# Mutating a nanobody against zebrafish centromere protein M

The target is centromere protein M from the zebrafish, Danio rerio. Its binding site spans a helix, exposed strands and neighbouring loops.

Target sequence: MALLSPYSKVPELNTATVLLVENEEELQNKLANAIVQHEKDFNVNVRLAKKLPLPVENKEARPRIDLIVFIVSLLSERSLQSAESSLSHLHSDCFLGKVCFLVTDARCGSHTQERLVSVRKLAASHHCPVICAEHRTADGVSAAALRLLNILQVSAGMTPMSTTALYLSTLTRCSLTSDLQEDYLQ

Starting binder, a 125-residue nanobody: EVQLVESGGGLVQPGGSLTLSCAASGFTVSSYGSAWYRQAPGKKRELVAGINAGGDTNYMDSVKGRFTISRDNAKNSVYLQMNSLRAEDTAVYYCATERSWAPGGFFFVGNADLWGQGTLVTVSS

Folding the sequences together gives this model.
């Protein structure tokens, strides 16, 4: 029963890997396509899973994972329960800036508000940001993809090249906060 | 020795149907995730449909209900059944398998470690 670890391999040059976890498998493809198609100055590999734990495998074959995104529909208690169960299979190092929640359907009635509170509490207990996304429009999916790319860039240590001093100063201020807070990532 | 070979492309009228085949050799295709991609002239390659080692499938929105990905483990092959074809489906279709992540629950998007040579599908009135 191996926990998923973010540091199982050395980083590939200028490449980051994001794992999208979604029980319903409804948004994953649209979001993955949007992530790959956005203009960016680093390469992104996207992997999609329904839930954790991952099947037993040779860890040496597994690519490095730089960000894990739990996609939760607030219309479904099963979606929230699956995400909660999957969280228990993550190595504690993942919670040092490599996990976030992306929630959908936040504006749909009283049970969705209770579930949103539950997701925010769960995320806060692990110091993970929560992103609300409008997923029913192409613009909403594109905006969610861009926000995830910005988070991924930080979690993977990718920054635009500039002077060495400016680069190090920017990285220190932006990427070394041990508590990734939603307001800091915005 | 380790390869994917697509077949089944061709010219078809709008509204028609076509079945693409992808024969794998040198490895067991059902142990990994596989996918069909397509690339129209002047466009970036895009995911069409995926099937993971566990047999779950996913589809891009524009092909849902029209295309079906499937796998025949006895023939070590992956298929794409394409129905209600439209002019916008015209592209070179590629079969791909990602073997560096071997879990049963993944789909991959972006790049893969093994690609076929592609088969052209033309939908023309």
């Amino acid at each position: 029963m191996a926990l998923l670890s973010p540091y199982s391999k050395v980083p590939e040059l200028n490449t980051a890997t994001v794992l999208l976890v979604e029980n319903e498998e409804e948004l994953q493809n649209k979001l993955a396509n949007a992530i790959v198609q956005h203009e960016k100055d680093f390469n992104v590999n996207v992997r999609l899973a329904k839930k954790l734990p991952l099947p037993v495998e040779n860890k040496e074959a597994r690519p490095r994972i730089d960000l894990i995104v739990f996609i939760v529909s607030l219309l479904s208690e099963r979606s929230l329960q699956s995400a909660e169960s999957s969280l228990s299979h993550l190595h504690s190092d993942c919670f040092l800036g490599k996990v976030c929640f992306l929630v959908t359907d936040a504006r749909c009635g009283s049970h969705t508000q209770e579930r949103l509170v539950s997701v925010r509490k769960l995320a806060a207990s692990h110091h993970c940001p929560v992103i609300c996304a409008e997923h029913r429009t192409a613009d909403g999916v594109s905006a969610a993809a861009l926000r995830l790319l910005n988070i991924l860039q930080v979690s993977a240590g990718m920054t635009p090249m500039s002077t060495t001093a400016l680069y190090l100063s920017t990285l220190t201020r932006c990427s070394l906060t041990s508590d990734l807070q939603e307001d800091y990532l915005q | 020795e380790v390869q994917l070979v697509e077949s089944g492309g061709g010219l078809v009228q709008p509204g028609g149907s076509l079945t693409l085949s992808c024969a794998a050799s040198g490895f067991t295709v059902s142990s990994y995730g596989s996918a069909w991609y397509r690339q129209a002239p002047g466009k970036k390659r895009e995911l069409v449909a995926g099937i993971n080692a566990g047999g779950d499938t996913n589809y891009m929105d524009s092909v849902k209900g029209r295309f079906t990905i499937s796998r025949d483990n006895a023939k070590n092959s992956v298929y794409l059944q394409m129905n209600s074809l439209r002019a916008e489906d015209t592209a070179v279709y590629y079969c791909a398998t990602e073997r560096s992540w071997a879990p049963g629950g993944f789909f991959f998007v972006g790049n893969a470690d093994l690609w076929g040579q592609g088969t052209l599908v033309t939908v023309s009135s």

Numbering runs sequentially along each chain, without an antibody scheme. All structures and binding effects are computational predictions, not experimental measurements.

The binder's third binding loop, CDR3, supplies most starting contacts, pairing backbones with target Val46 and Leu48 and laying aromatic rings against target Arg47. Its CDR2 meets target Asn29. Each round mutates the incumbent, the best design so far.

## Round 1: Pro103Lys and Gly104Asp

Q: Are Pro103Lys and Gly104Asp worth making in CDR3?

A: Not for binding; no change is expected, and the incumbent stays. Binder residue 103 leaves target Glu57 for target Asn58 and Ala61, while the new aspartate forms a salt bridge with target Arg47. However, the pose shifts, and binder Asp61 and Glu98 lose their salt bridges, possibly cancelling the gains.

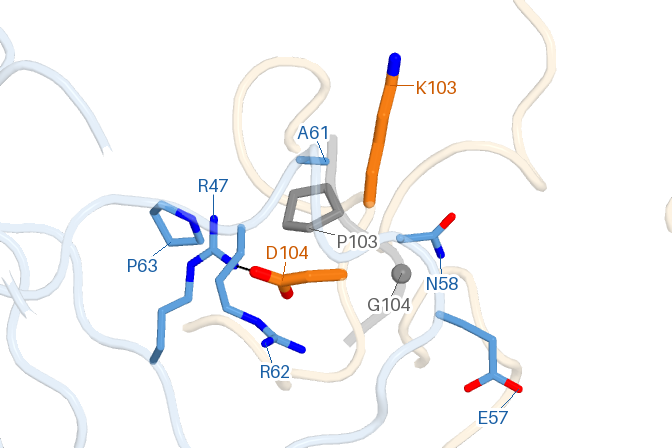
Pro103Lys and Gly104Asp, with the old binder laid onto the new pose, old side chains gray, new ones orange, and target residues including Arg47 and Ala61 blue. Throughout, dashed lines are the polar contacts of just the one model drawn; the description keeps to bonds found in a majority of the models.

## Round 2: Asp56Ser and Arg99Glu

Q: Any binding penalty from Asp56Ser with Arg99Glu?

A: Yes, a penalty is predicted, so both are dropped. Neither original residue, in CDR2 and CDR3 respectively, touches the target steadily, and the mutant cannot be placed reliably. Contacts do not explain the loss.

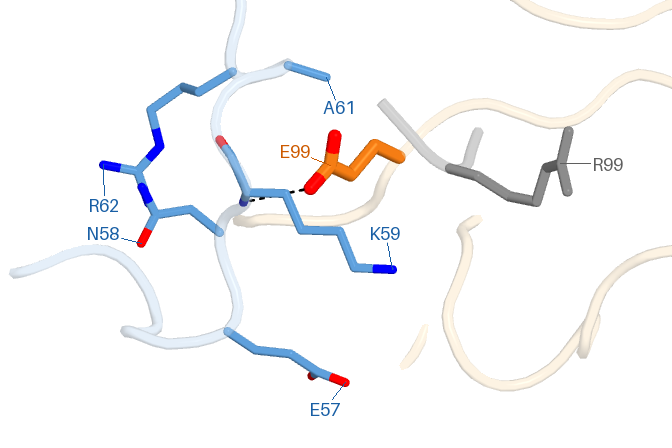
Arg99Glu, with target Glu57, Lys59 and Arg62.

## Round 3: Ala53Val and Asp56Ser

Q: Do Ala53Val and Asp56Ser make a better binder than the incumbent?

A: No, it is predicted to be poorer and is set aside. Both CDR2 positions lack lasting target contacts beforehand, and the new complex is uncertain. Asp56Ser appears in both losing pairs, but neither isolates it.

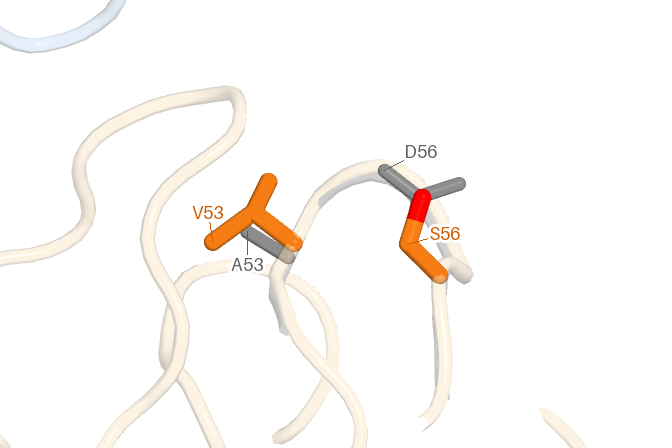
Ala53Val and Asp56Ser, with the old binder laid onto the new pose and no target residue near enough to draw.

## Round 4: Tyr59Asn

Q: Before Tyr59Asn goes on the order sheet, does it hurt binding?

A: No, it is computed to be essentially neutral, and the incumbent stands. This CDR2 tyrosine hydrogen-bonds to target Asn29 through its backbone, which asparagine could also do. The mutant's placement is too doubtful to confirm that.

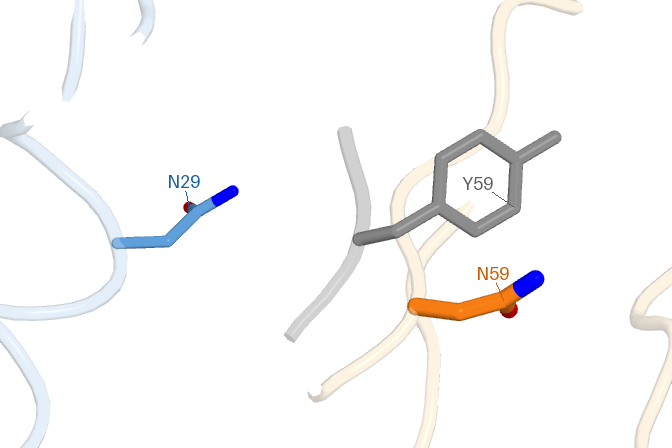
Tyr59Asn, with target Asn29.

## Round 5: Pro103Arg

Q: Which word fits binding with Pro103Arg: stronger or weaker?

A: Neither; it is predicted to be about equal, so proline stays. Arginine preserves the packing against target Glu57 and adds a backbone hydrogen bond to it. Neighbouring binder residues also gain backbone bonds, while binder Asn58 loses packing against target Asn29. Extra contacts need not bring an advantage.

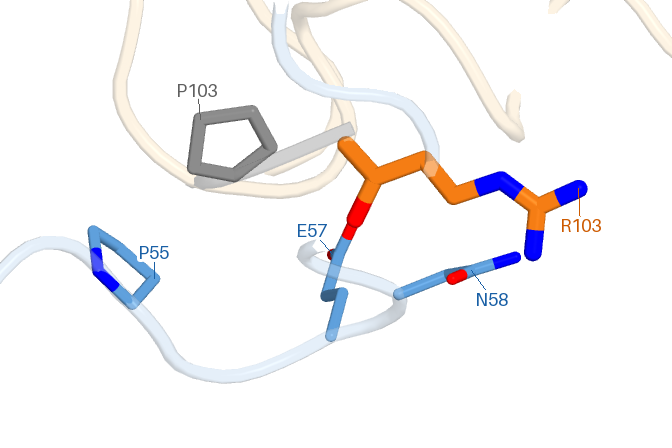
Pro103Arg, with target Pro55, Glu57 and Asn58.

## Round 6: Asn58His

Q: Is binding lost with Asn58His in the binder's CDR2?

A: Yes, predicted binding declines, and asparagine is retained. It rests against target Asn29 and hydrogen-bonds to it. A rigid histidine ring may reproduce that geometry poorly, although there is no dependable mutant structure to check.

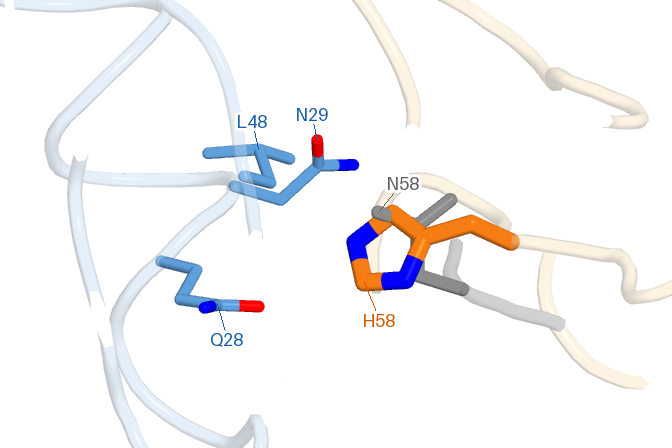
Asn58His, with target Gln28, Asn29 and Leu48.

## Round 7: Trp101Tyr and Gly105Glu

Q: Is Trp101Tyr with Gly105Glu worth it?

A: Probably not; binding is predicted to fall, and the pair is discarded. Binder Trp101 lies against target Arg47, Arg62, Pro63 and Ile65, while binder Gly105 skims the target around Leu48. The mutant has no trustworthy pose. Glutamate might crowd the loop, or tyrosine's hydroxyl might fit badly, but the effects cannot be separated.

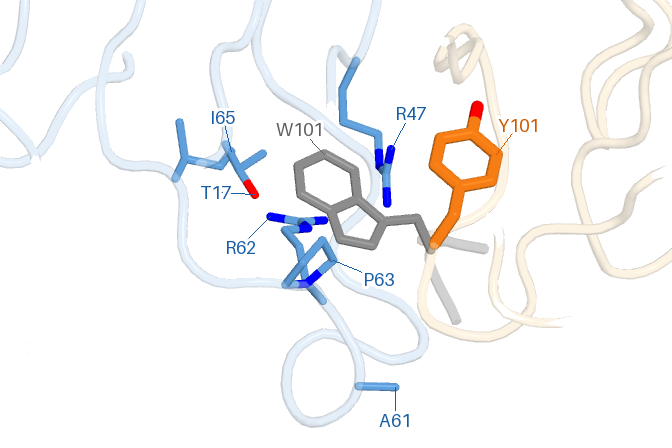
Trp101Tyr, with target Arg47, Arg62, Pro63 and Ile65.

## Round 8: Pro103Ala and Phe106Leu

Q: Any binding penalty from Pro103Ala with Phe106Leu?

A: None; a bonus is predicted, and this becomes the incumbent. Alanine only grazes target Glu57, where proline packs. Leucine keeps phenylalanine's hydrophobic contacts with target Ala49 and Leu54 but gives up target Leu19. These thinner contacts do not explain the gain. Removing proline's constraint or the bulky aromatic ring might let CDR3 settle more easily.

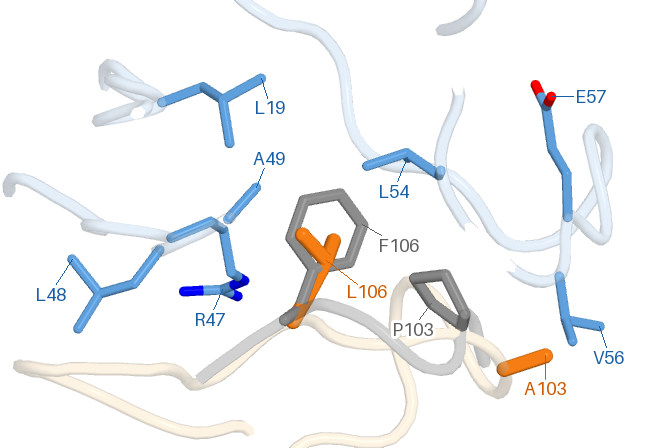
Pro103Ala and Phe106Leu, with target Leu19, Ala49, Leu54 and Glu57.

## Round 9: Gly104Ser

Q: Is the Gly104Ser version a better binder than the incumbent?

A: No, they are predicted to be on par, so glycine stays. Glycine brushes target Pro55, whereas serine leans on target Glu57. Elsewhere, a new hydrogen bond to target Asn43 may be offset by a lost salt bridge to target Lys30.

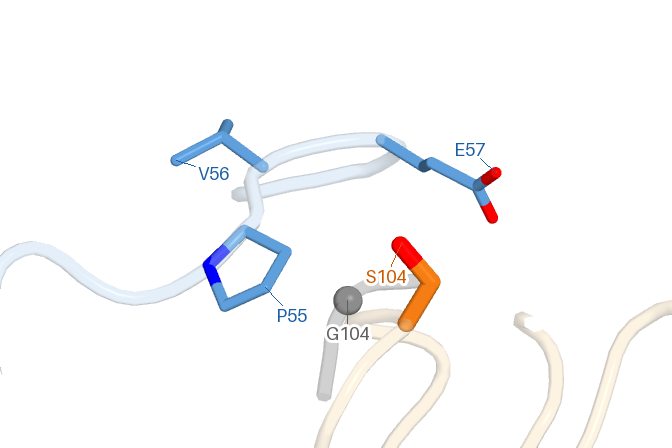
Gly104Ser, with target Pro55, Val56 and Glu57.

## Round 10: Gly104Asp and Val109Tyr

Q: Before ordering Gly104Asp with Val109Tyr, does the pair hurt binding?

A: No, it is modelled as essentially neutral, and the incumbent remains. Binder Val109 sits against target Ala32 and Leu48 and pairs backbones with target Val46. Tyrosine preserves all this and reaches target Asn29 and Asn33, while the aspartate settles against target Pro55. Binder Lys44 loses packing against target Gln37. Position 109 apparently has room for a ring.

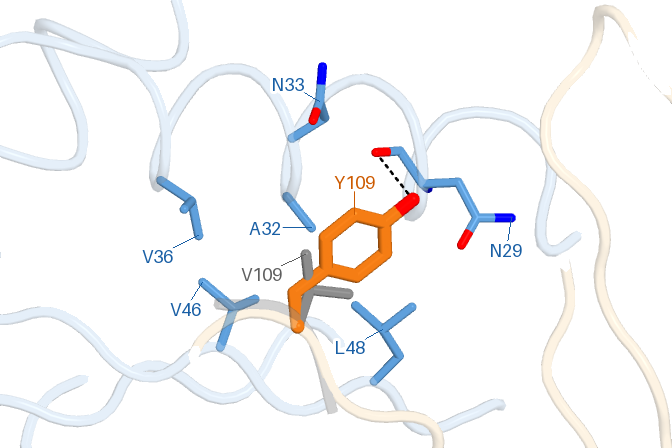
Val109Tyr, with target Asn29, Ala32, Val46 and Leu48.

## Round 11: Asn58Arg and Ala103Asp

Q: Is binding stronger or weaker with Asn58Arg and Ala103Asp?

A: Neither; the prediction is about equal, and the pair is not kept. The long, flexible arginine still hydrogen-bonds to target Asn29 and adds a salt bridge to target Glu25. Binder residue 103 moves from target Glu57 to target Leu54 and Val56. The salt bridge to target Lys30 disappears, perhaps balancing the additions.

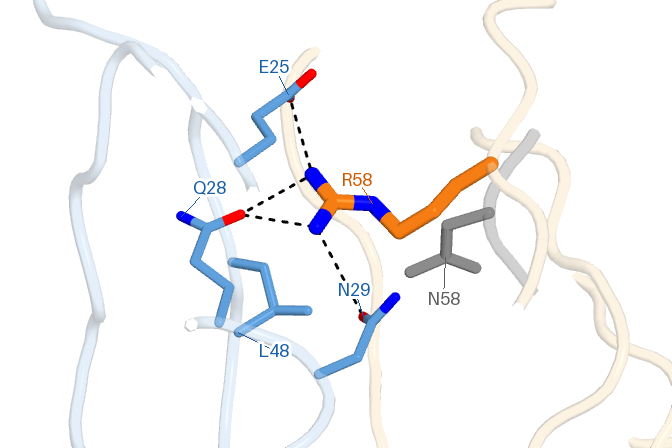
Asn58Arg, with target Glu25, Gln28, Asn29 and Leu48.

## Round 12: Ala102Leu and Asn111Thr

Q: Is binding lost with Ala102Leu and Asn111Thr?

A: No, it is predicted to be preserved, leaving the incumbent in place. Leucine, like alanine, hardly meets the target. Threonine turns a glancing contact with target Asn45 into a hydrogen bond, which may be worth little more than bonding to water.

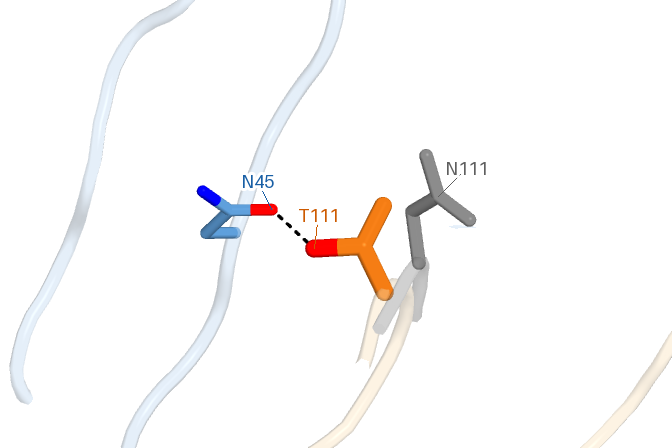
Asn111Thr, with target Asn45.

## Round 13: Trp101Phe and Ala103Asp

Q: Are Trp101Phe and Ala103Asp worth making together?

A: Probably, yes. A gain is predicted, and both join the incumbent. The smaller ring keeps target Arg47 and Pro63 but releases target Arg62 and Ile65. Where alanine makes scant contact, aspartate lies against target Leu54 and forms a salt bridge with target Arg62. Binder Glu98 loses its bridge to target Arg47.

Phenylalanine may free target Arg62 to pair with the acid, a pairing absent in round 11. Neither mutation is tested alone, however.

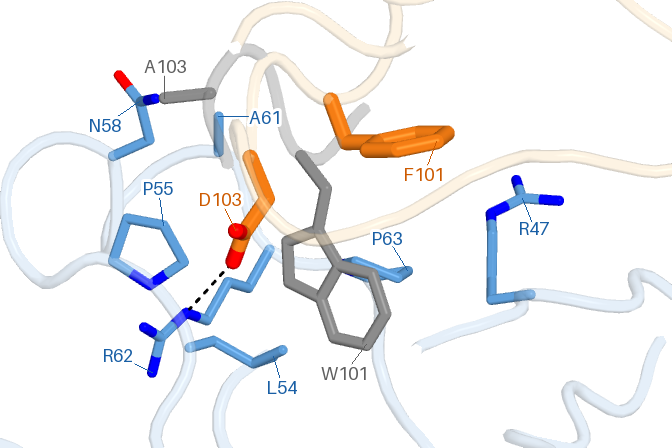
Trp101Phe and Ala103Asp, with target Arg47, Leu54, Arg62 and Pro63.

## Round 14: Phe101Gln and Phe107Tyr

Q: Any binding penalty from Phe101Gln with Phe107Tyr?

A: Yes, a large one is predicted, so both phenylalanines stay. Binder Phe101 covers target Arg47 and Pro63, and binder Phe107 packs and pairs backbones with target Leu48. No reliable complex emerges for the mutant. Both mutations add polarity at packing surfaces, and either could be responsible.

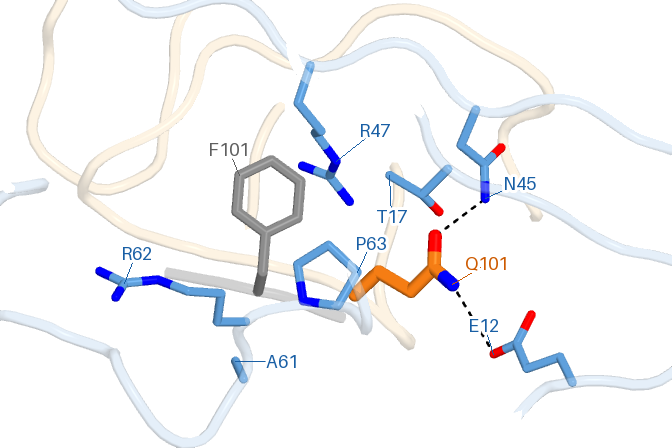
Phe101Gln, with target Arg47, Arg62 and Pro63.

## Round 15: Gly104Ser

Q: Does Gly104Ser make a better binder than the present incumbent?

A: Yes, it is predicted to bind better and is carried forward. Serine only brushes target Pro55, as glycine does, plus target Glu57, and binder Leu106 loses packing against target Arg47. The contacts offer no clear explanation. Since this mutation is neutral in round 9, serine may steady a loop shape specific to binder Phe101 and Asp103.

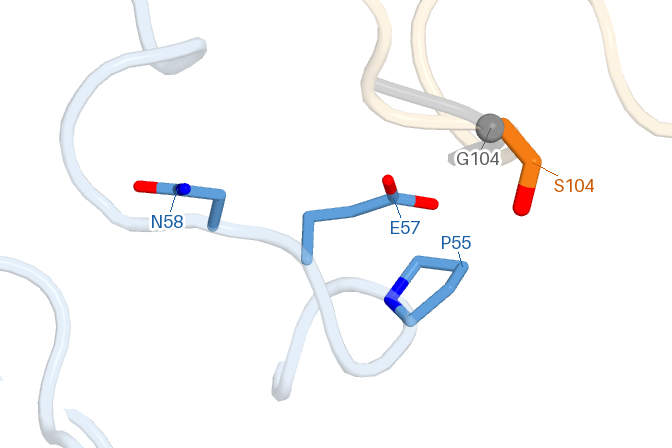
Gly104Ser, with target Pro55, Glu57 and Asn58.

## Round 16: Gly33Asp and Phe101Trp

Q: Before Gly33Asp and Phe101Trp are ordered, do they hurt binding?

A: Yes, predicted binding suffers greatly, and both are rejected. The CDR1 glycine has no steady target contact, and aspartate merely grazes target Arg47. Tryptophan keeps phenylalanine's partners and adds target Ala61, but binder Phe107 stops packing against target Leu48. Earlier incumbents tolerate tryptophan, which casts suspicion on the new charge without isolating it.

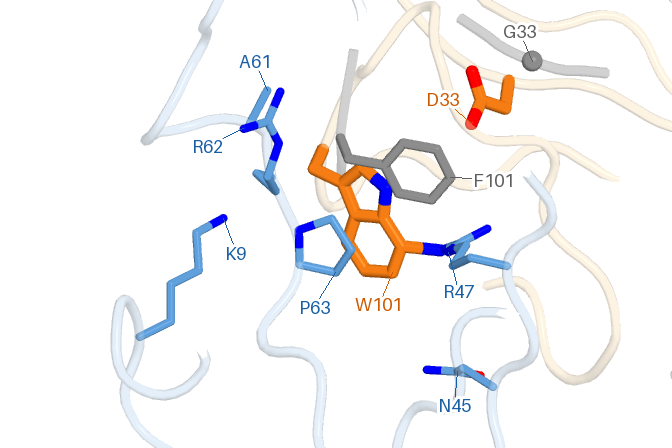
Gly33Asp and Phe101Trp, with target Arg47, Ala61 and Pro63.

## Round 17: Val109Glu

Q: Stronger or weaker binding with Val109Glu?

A: Far weaker by prediction, so valine stays. It nestles among target Ala32, Val46 and Leu48, while the glutamate version cannot be positioned with confidence. Tyrosine fits here in round 10, so burying a charge in this hydrophobic patch is a likelier problem than size.

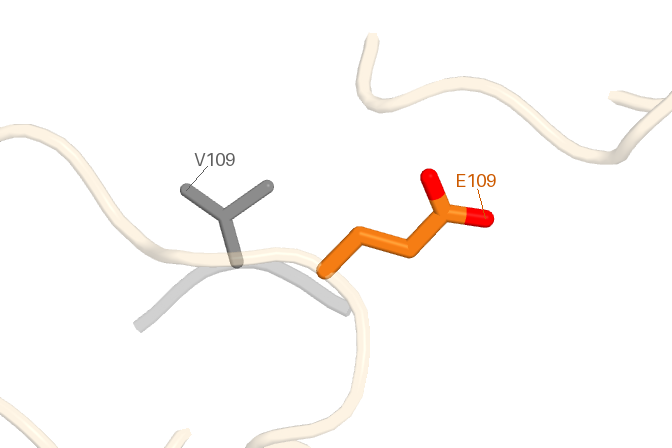
Val109Glu, with the old binder laid onto the new pose and no target residue near enough to draw.

## The resulting design

The best design comes from round 15 and differs from the start by Trp101Phe, Pro103Asp, Gly104Ser and Phe106Leu. It is predicted to bind far better than the starting nanobody, with moderate confidence in the modelled interface.

Final sequence: EVQLVESGGGLVQPGGSLTLSCAASGFTVSSYGSAWYRQAPGKKRELVAGINAGGDTNYMDSVKGRFTISRDNAKNSVYLQMNSLRAEDTAVYYCATERSFADSGLFFVGNADLWGQGTLVTVSS

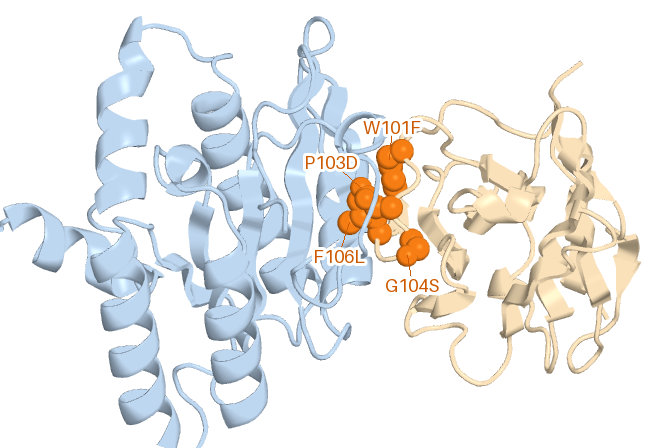
The final complex, with the target pale blue, the binder pale orange and side chains that differ from the start as orange spheres.

## What this target wants from a binder

The predictions favor a CDR3 whose residues 107 and 109 pair backbones with target Leu48 and Val46, surrounded by hydrophobic packing. Binder Phe107 and Phe108 cover target Leu48 and Arg47, and binder position 109 suits valine while apparently tolerating tyrosine.

Toward the target's loops, they favor a combination of binder residues: Phe101 against target Arg47 and Pro63, acidic Asp103 paired with target Arg62, and Leu106 against target Leu54. Serine at binder position 104 helps in that setting. Along the target's helix, the favored design keeps binder Asn58 and the Tyr59 backbone bonded to target Asn29, and binder Asp61 paired with target Lys30.

In the binder, the predictions argue against glutamate at 109 and histidine at 58. Evidence from paired mutations also suggests caution with more polar side chains at 101 and 107, acids at 33, 99 and 105, and changes at 53 and 56. Added contacts alone often bring no predicted gain, particularly when an existing one is lost.